The target is a toxin from Bacteroidota.

Target sequence: MNFKLSKEAEKDAENIWLYTHENWSIEQAERYLNLIFDEIDYLCLKPKSGFEFGNMRDGYWRSKVKSHYIYYKINLKENELEIIRILHEMMHVENQLGRS

Starting binder sequence: GPSILAAYQYRRLSRREQENLERFLARHGKSLDQFLDALDDEEGKEAFIASLSPEEREAMERATGRGSRSYLSAIFLLRLVVIIAAAQ

Predicted starting complex, target first:
Amino acid sequence: MNFKLSKEAEKDAENIWLYTHENWSIEQAERYLNLIFDEIDYLCLKPKSGFEFGNMRDGYWRSKVKSHYIYYKINLKENELEIIRILHEMMHVENQLGRS
Amino acid sequence: GPSILAAYQYRRLSRREQENLERFLARHGKSLDQFLDALDDEEGKEAFIASLSPEEREAMERATGRGSRSYLSAIFLLRLVVIIAAAQ
Repeated sequence: MNFKLSKEAEKDAENIWLYTHENWSIEQAERYLNLIFDEIDYLCLKPKSGFEFGNMRDGYWRSKVKSHYIYYKINLKENELEIIRILHEMMHVENQLGRS
Repeated sequence: GPSILAAYQYRRLSRREQENLERFLARHGKSLDQFLDALDDEEGKEAFIASLSPEEREAMERATGRGSRSYLSAIFLLRLVVIIAAAQ
């Protein structure tokens, strides 16, 4: 299946790149994003290799890459992996998802 | 400024995909830099889509499975264009 980033997930990935670049190097920022997008590519092949989590009413999944979680939903109807957020493991996920 | 994620995603493409994309863009009178800059905001993305031929736009819509959408991320648009470019 293909993947699609939400506006928020796109900003999350951009912020990870900028933070890593500012604190380490361009090469490290590229390497970290490669790990994230390699995992996303893998999830597109095996969407259920991650973990269902939280209040399961919304069908949220997550997979860990280094110090970040990739939060996603599986859209079988559109054959898409929906990347919702890419958040540091120390963040309170309930405050970052849904906002409902 | 250019989309950081679009520039990153371009560097992640295979060499063949990069060549196909650049060749496609050249046929449309666009440099890589112009394309990546267009992906930075919604106005630039809409202008790029409007510059496509009717056939190319229809191919893009078929690849998304939809005739309309509320949001098209820079990465998703880049990936769609790479698919269309490879088909030529």

All structures and binding outcomes described here were computed, and none was measured.

Trial 1 introduced p.Tyr8Leu + p.Gln9Met into the binder, and predicted binding was essentially unchanged. Leu8 kept the tyrosine's packing against target Glu30, Leu33 and Phe37 but lost its hydrogen bonds to Leu33 and Asn34. Met9 settled against target Phe37, which glutamine had only grazed, possibly offsetting that loss. The starting design remained the running best.

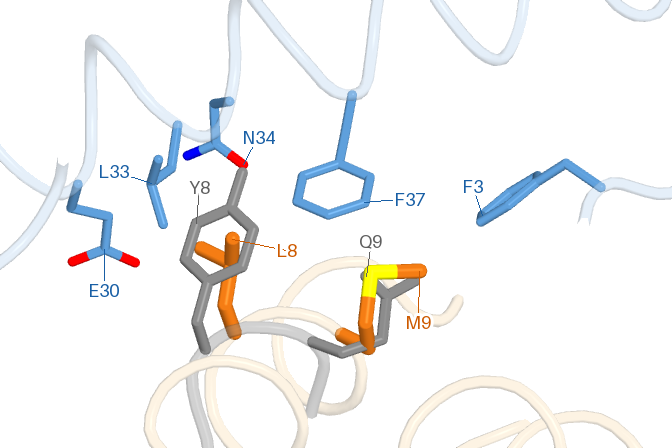
Binder p.Tyr8Leu + p.Gln9Met near target Glu30, Leu33, Asn34 and Phe37, with old side chains gray, new ones orange and target residues blue. Only one of the repeated predictions is pictured each time, with dashes for its possible hydrogen bonds; the discussion ignores those that don't recur across predictions.

In trial 2, p.Tyr8Gln + p.Gln9Leu + p.Ser73Asn, predicted affinity fell sharply. No reliable binding arrangement emerged. Since leucine had been tolerated at binder position 8, polar glutamine may have been a poor cover for target Leu33 and Phe37, though the other substitutions could have contributed.

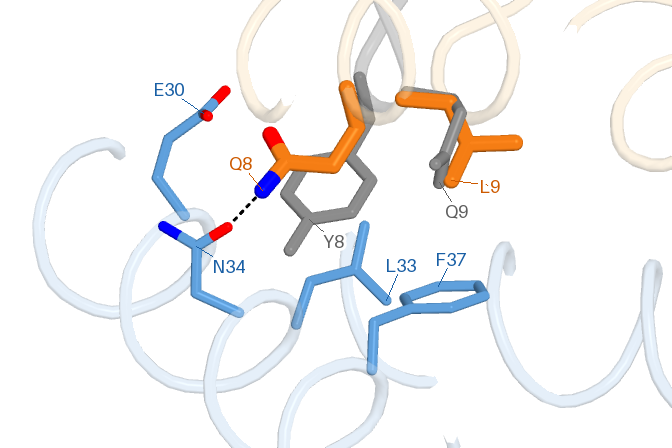
Binder p.Tyr8Gln + p.Gln9Leu near target Glu30, Leu33, Asn34 and Phe37.

Trial 3, p.Leu5Lys + p.Tyr71Glu + p.Arg79Val, was predicted to be severely damaging. The binder could not be placed with confidence. Its Leu5 had lain against target Glu10, Ala13 and Glu14, Tyr71 had hydrogen-bonded to Glu10, and Arg79 had covered Phe3. Burying a lysine and bringing a glutamate near target Glu10 were both plausible costs.

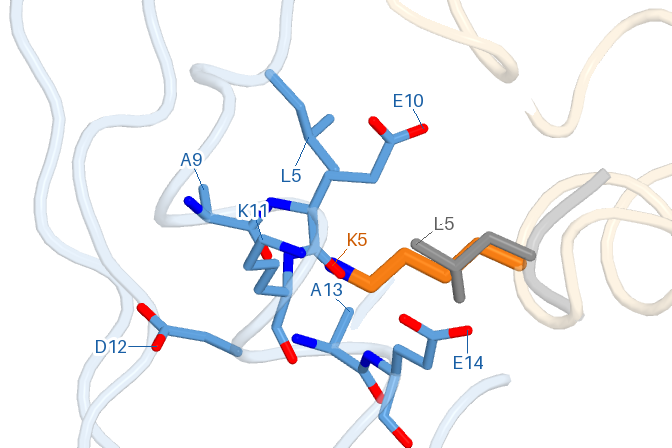
Binder p.Leu5Lys, overlaid on the earlier pose, near target Glu10, Ala13 and Glu14.

With p.Leu5Gln + p.Arg79Ala in trial 4, predicted binding was greatly reduced. Again the pose was uncertain. Glutamine probably suited the nonpolar surface at target Ala13 less well than leucine, while alanine had little reach toward target Phe3. The two effects could not be separated.

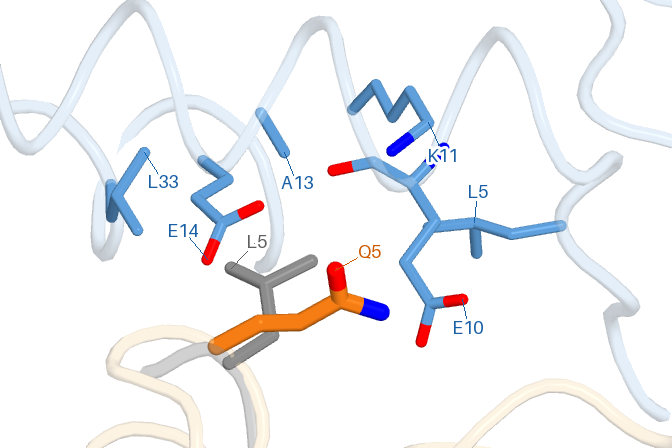
Binder p.Leu5Gln, overlaid on the earlier pose, near target Glu10, Ala13 and Glu14.

Trial 5 combined p.Arg12Glu + p.Ile75Lys + p.Arg79Phe and underperformed badly in silico. It yielded no dependable complex. Binder Arg12 had formed salt bridges with target Asp38 and Asp41, which glutamate would be expected to repel. Lys75 also put a charge where isoleucine had met the rings of target Phe3 and Phe37.

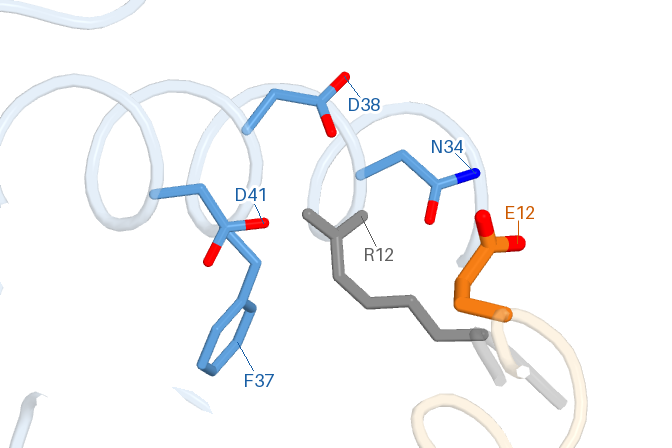
Binder p.Arg12Glu, overlaid on the earlier pose, near target Asn34, Phe37, Asp38 and Asp41.

In trial 6, p.Tyr8Leu + p.Asn20Ala + p.Ile75Val, predicted affinity rose. Leu8 again covered target Glu30, Leu33 and Phe37, and the smaller Val75 added target Leu5 to isoleucine's partners, suggesting a better hydrophobic fit. Binder position 20 had no stable contact before or after. Elsewhere, binder Lys45 gained a salt bridge to target Glu10, and binder Arg12 and Arg79 gained hydrogen bonds, although binder Ile4 lost some packing and Arg66 its salt bridge. No single substitution could be credited, and all three were carried forward as the running best.

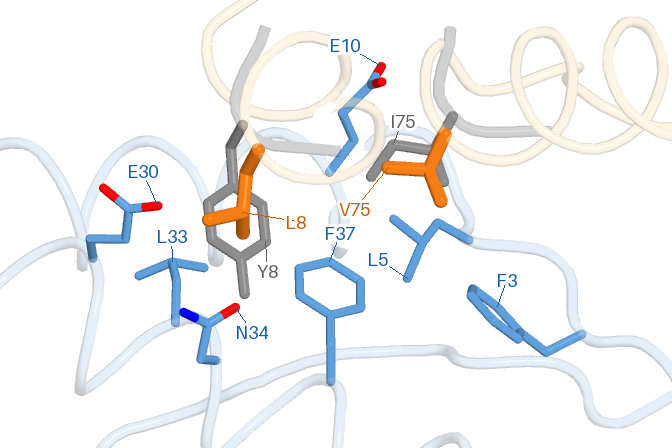
Binder p.Tyr8Leu + p.Ile75Val near target Phe3, Leu5, Glu30, Leu33 and Phe37.

Trial 7 tested p.Ala74Pro + p.Phe76Asn, and predicted affinity decreased. Proline, which has no amide hydrogen, still touched target Glu10 but lacked alanine's backbone hydrogen bond to it. Asn76 stayed against target Lys4 and traded packing with Asn2 for a hydrogen bond to the Leu5 backbone. Binder Val75 lost contact with target Phe37, and the salt bridge from binder Lys45 disappeared.

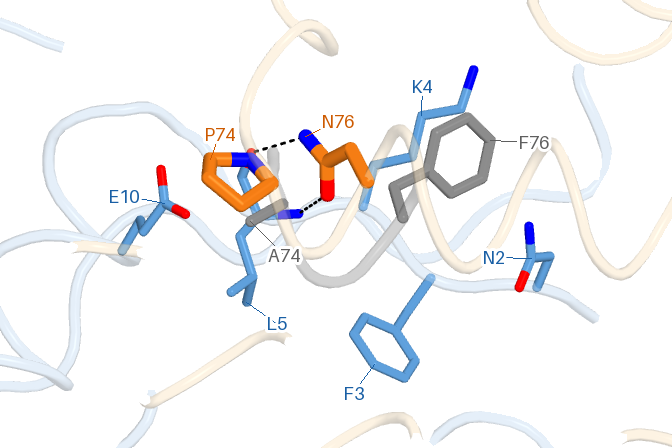
Binder p.Ala74Pro + p.Phe76Asn near target Asn2, Lys4, Leu5 and Glu10.

For trial 8, p.Ile4Pro + p.Arg79Leu + p.Ile83Arg, predicted affinity fell steeply. Pro4 still met target Trp17, Leu79 kept target Phe3 but lost the hydrogen bond to Asn2, and Arg83 only brushed that asparagine. These modest changes hardly explained so large a fall, though proline may have disturbed the binder's first helix.

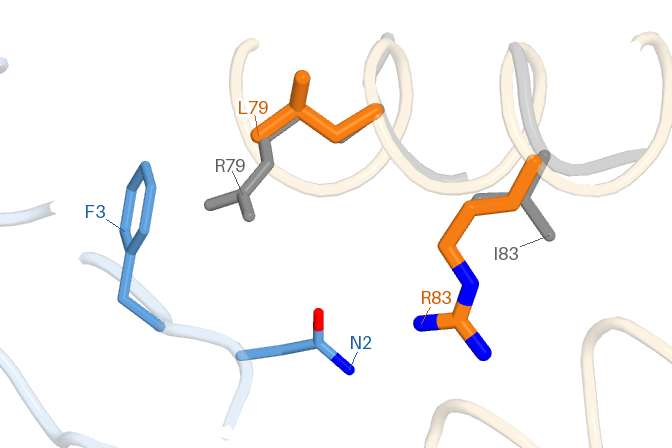
Binder p.Arg79Leu + p.Ile83Arg near target Asn2 and Phe3.

Trial 9, p.Gln9Leu + p.Thr64Arg + p.Tyr71Phe, underperformed the running best in silico. Leu9 gained packing against target Phe37, but Arg64 lacked threonine's backbone hydrogen bond to target Lys4. Phe71 still rested on target Ser6 and Lys7, with no hydroxyl to offer Glu10. Binder Ala74 lost its bond to that glutamate too, so the polar losses probably outweighed the added packing.

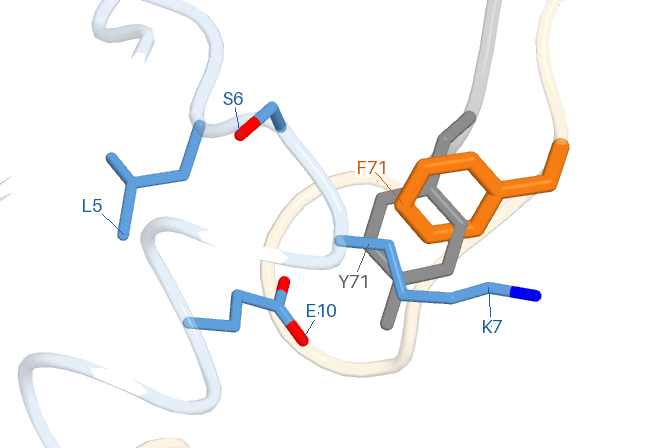
Binder p.Tyr71Phe near target Ser6, Lys7 and Glu10.

Trial 10 paired p.Gln9Met + p.Lys30Tyr, and predicted binding was reduced. Met9 again leaned on target Phe37, while binder position 30 remained without a steady partner. The cost may have been indirect, as binder Lys45, Tyr71 and Val75 lost contact with target Glu10, Ser6 and Phe37, respectively.

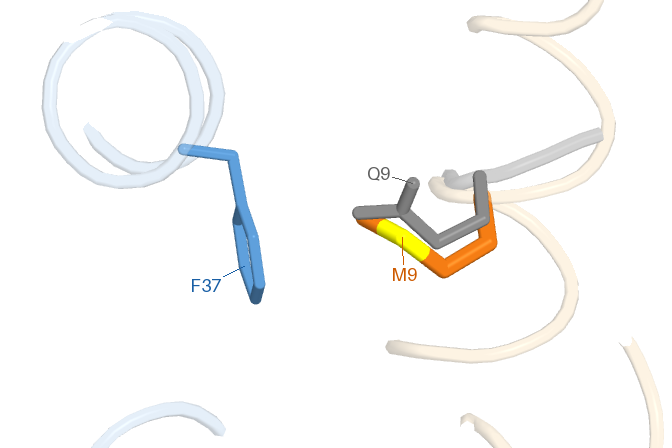
Binder p.Gln9Met beside target Phe37.

The substitutions of trial 11, p.Leu8Val + p.Ser68Met + p.Arg79Thr, were together predicted to be damaging. Val8 kept target Leu33 and Phe37 but no longer reached Glu30, and Thr79 gave up target Asn2 and Phe3. Met68 lost only glancing contacts. Shorter side chains at binder positions 8 and 79, both less suited to a helix, were a likely explanation.

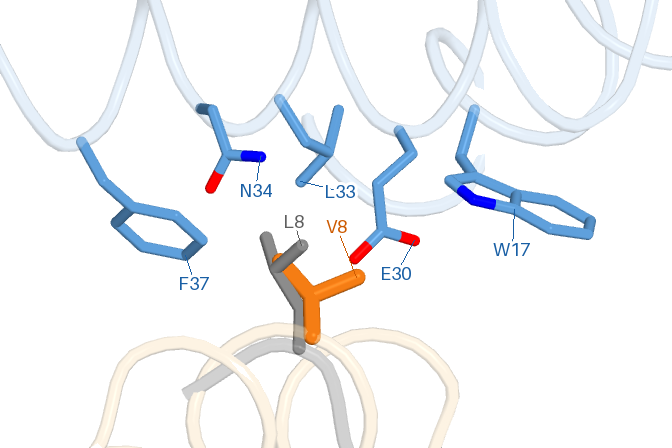
Binder p.Leu8Val near target Glu30, Leu33 and Phe37.

With p.Ser73Asn + p.Phe76Ser in trial 12, predicted affinity fell. Both new residues hydrogen-bonded to the backbone of target Leu5, and Asn73 touched target Glu10. However, phenylalanine's packing against target Asn2 and Lys4 vanished, as did the bond from binder Tyr71 to target Glu10. The new bonds apparently did not repay those losses.

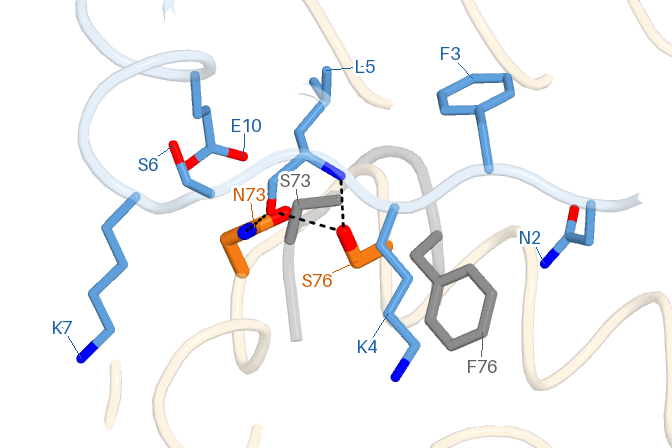
Binder p.Ser73Asn + p.Phe76Ser near target Asn2, Lys4, Leu5 and Glu10.

In trial 13, p.Arg12Trp + p.Tyr71Phe, predicted affinity decreased drastically. No trustworthy pose remained. Tryptophan could not reproduce arginine's salt bridges with target Asp38 and Asp41. Binder Phe71 had accompanied a milder loss in trial 9, which pointed to position 12 without isolating it.

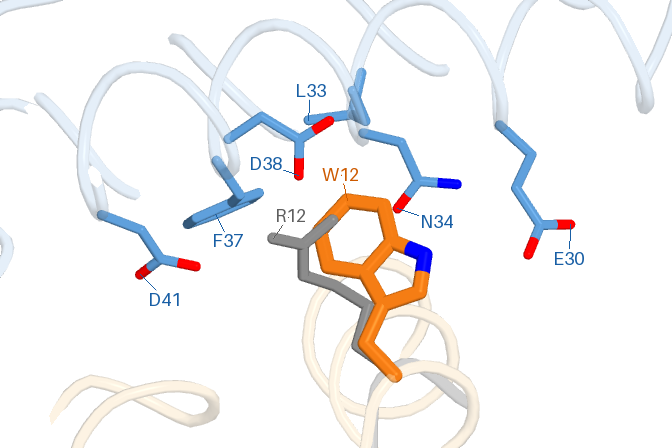
Binder p.Arg12Trp, overlaid on the earlier pose, near target Asn34, Phe37, Asp38 and Asp41.

Trial 14 made p.Ile4Leu + p.Ser68Thr, and predicted binding was reduced. Leu4 met target Trp17 as isoleucine had, and Thr68 shed only faint contacts, so the local changes explained little. Farther away, binder Val75 parted from target Phe37 and binder Lys45 from target Glu10.

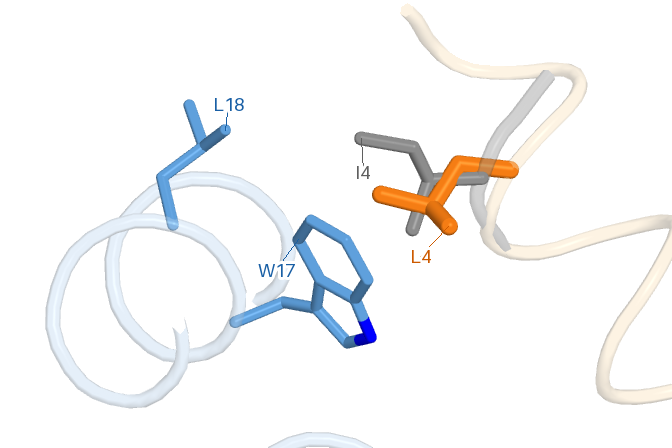
Binder p.Ile4Leu near target Trp17 and Leu18.

Trial 15, p.Arg69Ser + p.Phe76Asn, outperformed the running best in silico. Binder position 69 made no stable contact in either form. Asn76 gave up target Asn2 but kept Lys4 and hydrogen-bonded to the backbone of both Phe3 and Leu5. An amide can donate and accept hydrogen bonds, which plausibly suited this target strand. Asn76 had also appeared in trial 7, suggesting that Pro74 hurt there or that Ser69 helped here. The salt bridge from binder Lys45 was lost once more and therefore seemed dispensable. Both substitutions were carried forward.

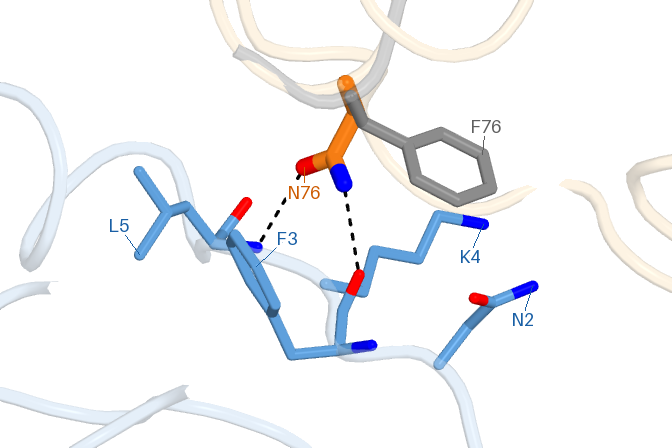
Binder p.Phe76Asn near target Asn2, Phe3, Lys4 and Leu5.

Trial 16, p.Ser70Glu + p.Ser73Leu, was predicted to be highly damaging. Ser70 had skimmed target Lys4 and Ser73 had rested against target Glu10, but neither replacement held a contact. The binder shifted, separating its Leu8 from target Glu30 and its Val75 from target Leu5, and breaking the bond between its Ala74 and target Glu10. The loop may have lacked room for larger side chains.

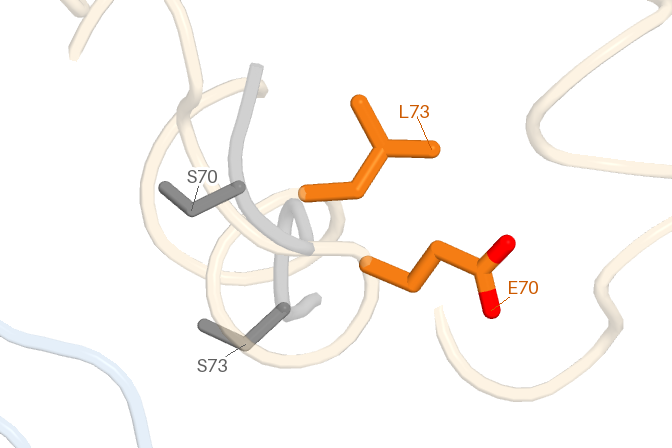
Binder p.Ser70Glu + p.Ser73Leu, with the old binder overlaid on the new pose and no target residue near enough to draw.

The best design overall came from trial 15 and carried p.Tyr8Leu + p.Asn20Ala + p.Arg69Ser + p.Ile75Val + p.Phe76Asn. It far outperformed the starting design in silico, with a confidently predicted interface.

Final binder sequence: GPSILAALQYRRLSRREQEALERFLARHGKSLDQFLDALDDEEGKEAFIASLSPEEREAMERATGRGSSSYLSAVNLLRLVVIIAAAQ

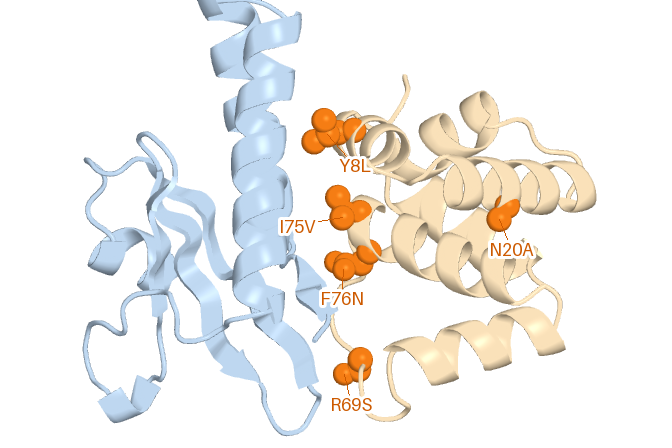
The final complex, with the target pale blue, the binder pale orange and side chains that differ from the start as orange spheres.

In the binder's first helix, the predictions favored hydrophobic side chains flanked by positive charge. Ile4 lay on target Trp17, Leu5 by target Ala13, and Leu8 across target Leu33 and Phe37. Binder Arg11 paired with target Glu30, and binder Arg12 with target Asp38 and Asp41.

In the binder's other contact region, they favored Tyr71 and the Ala74 backbone as hydrogen-bond partners for target Glu10, with a small serine at position 73. Compact, nonpolar Val75 fitted among target Phe3, Leu5 and Phe37, the Asn76 amide engaged the target strand's backbone, and the long Arg79 reached target Phe3.

The predictions disfavored binders with polar residues at positions 5, 8 or 75, replacements for Arg12, Tyr71 or Arg79, proline at 4 or 74, or larger residues at 70 and 73. Extra hydrophobic packing from position 9 never accompanied a predicted gain. Because every trial combined substitutions, these preferences for individual positions remained inferences.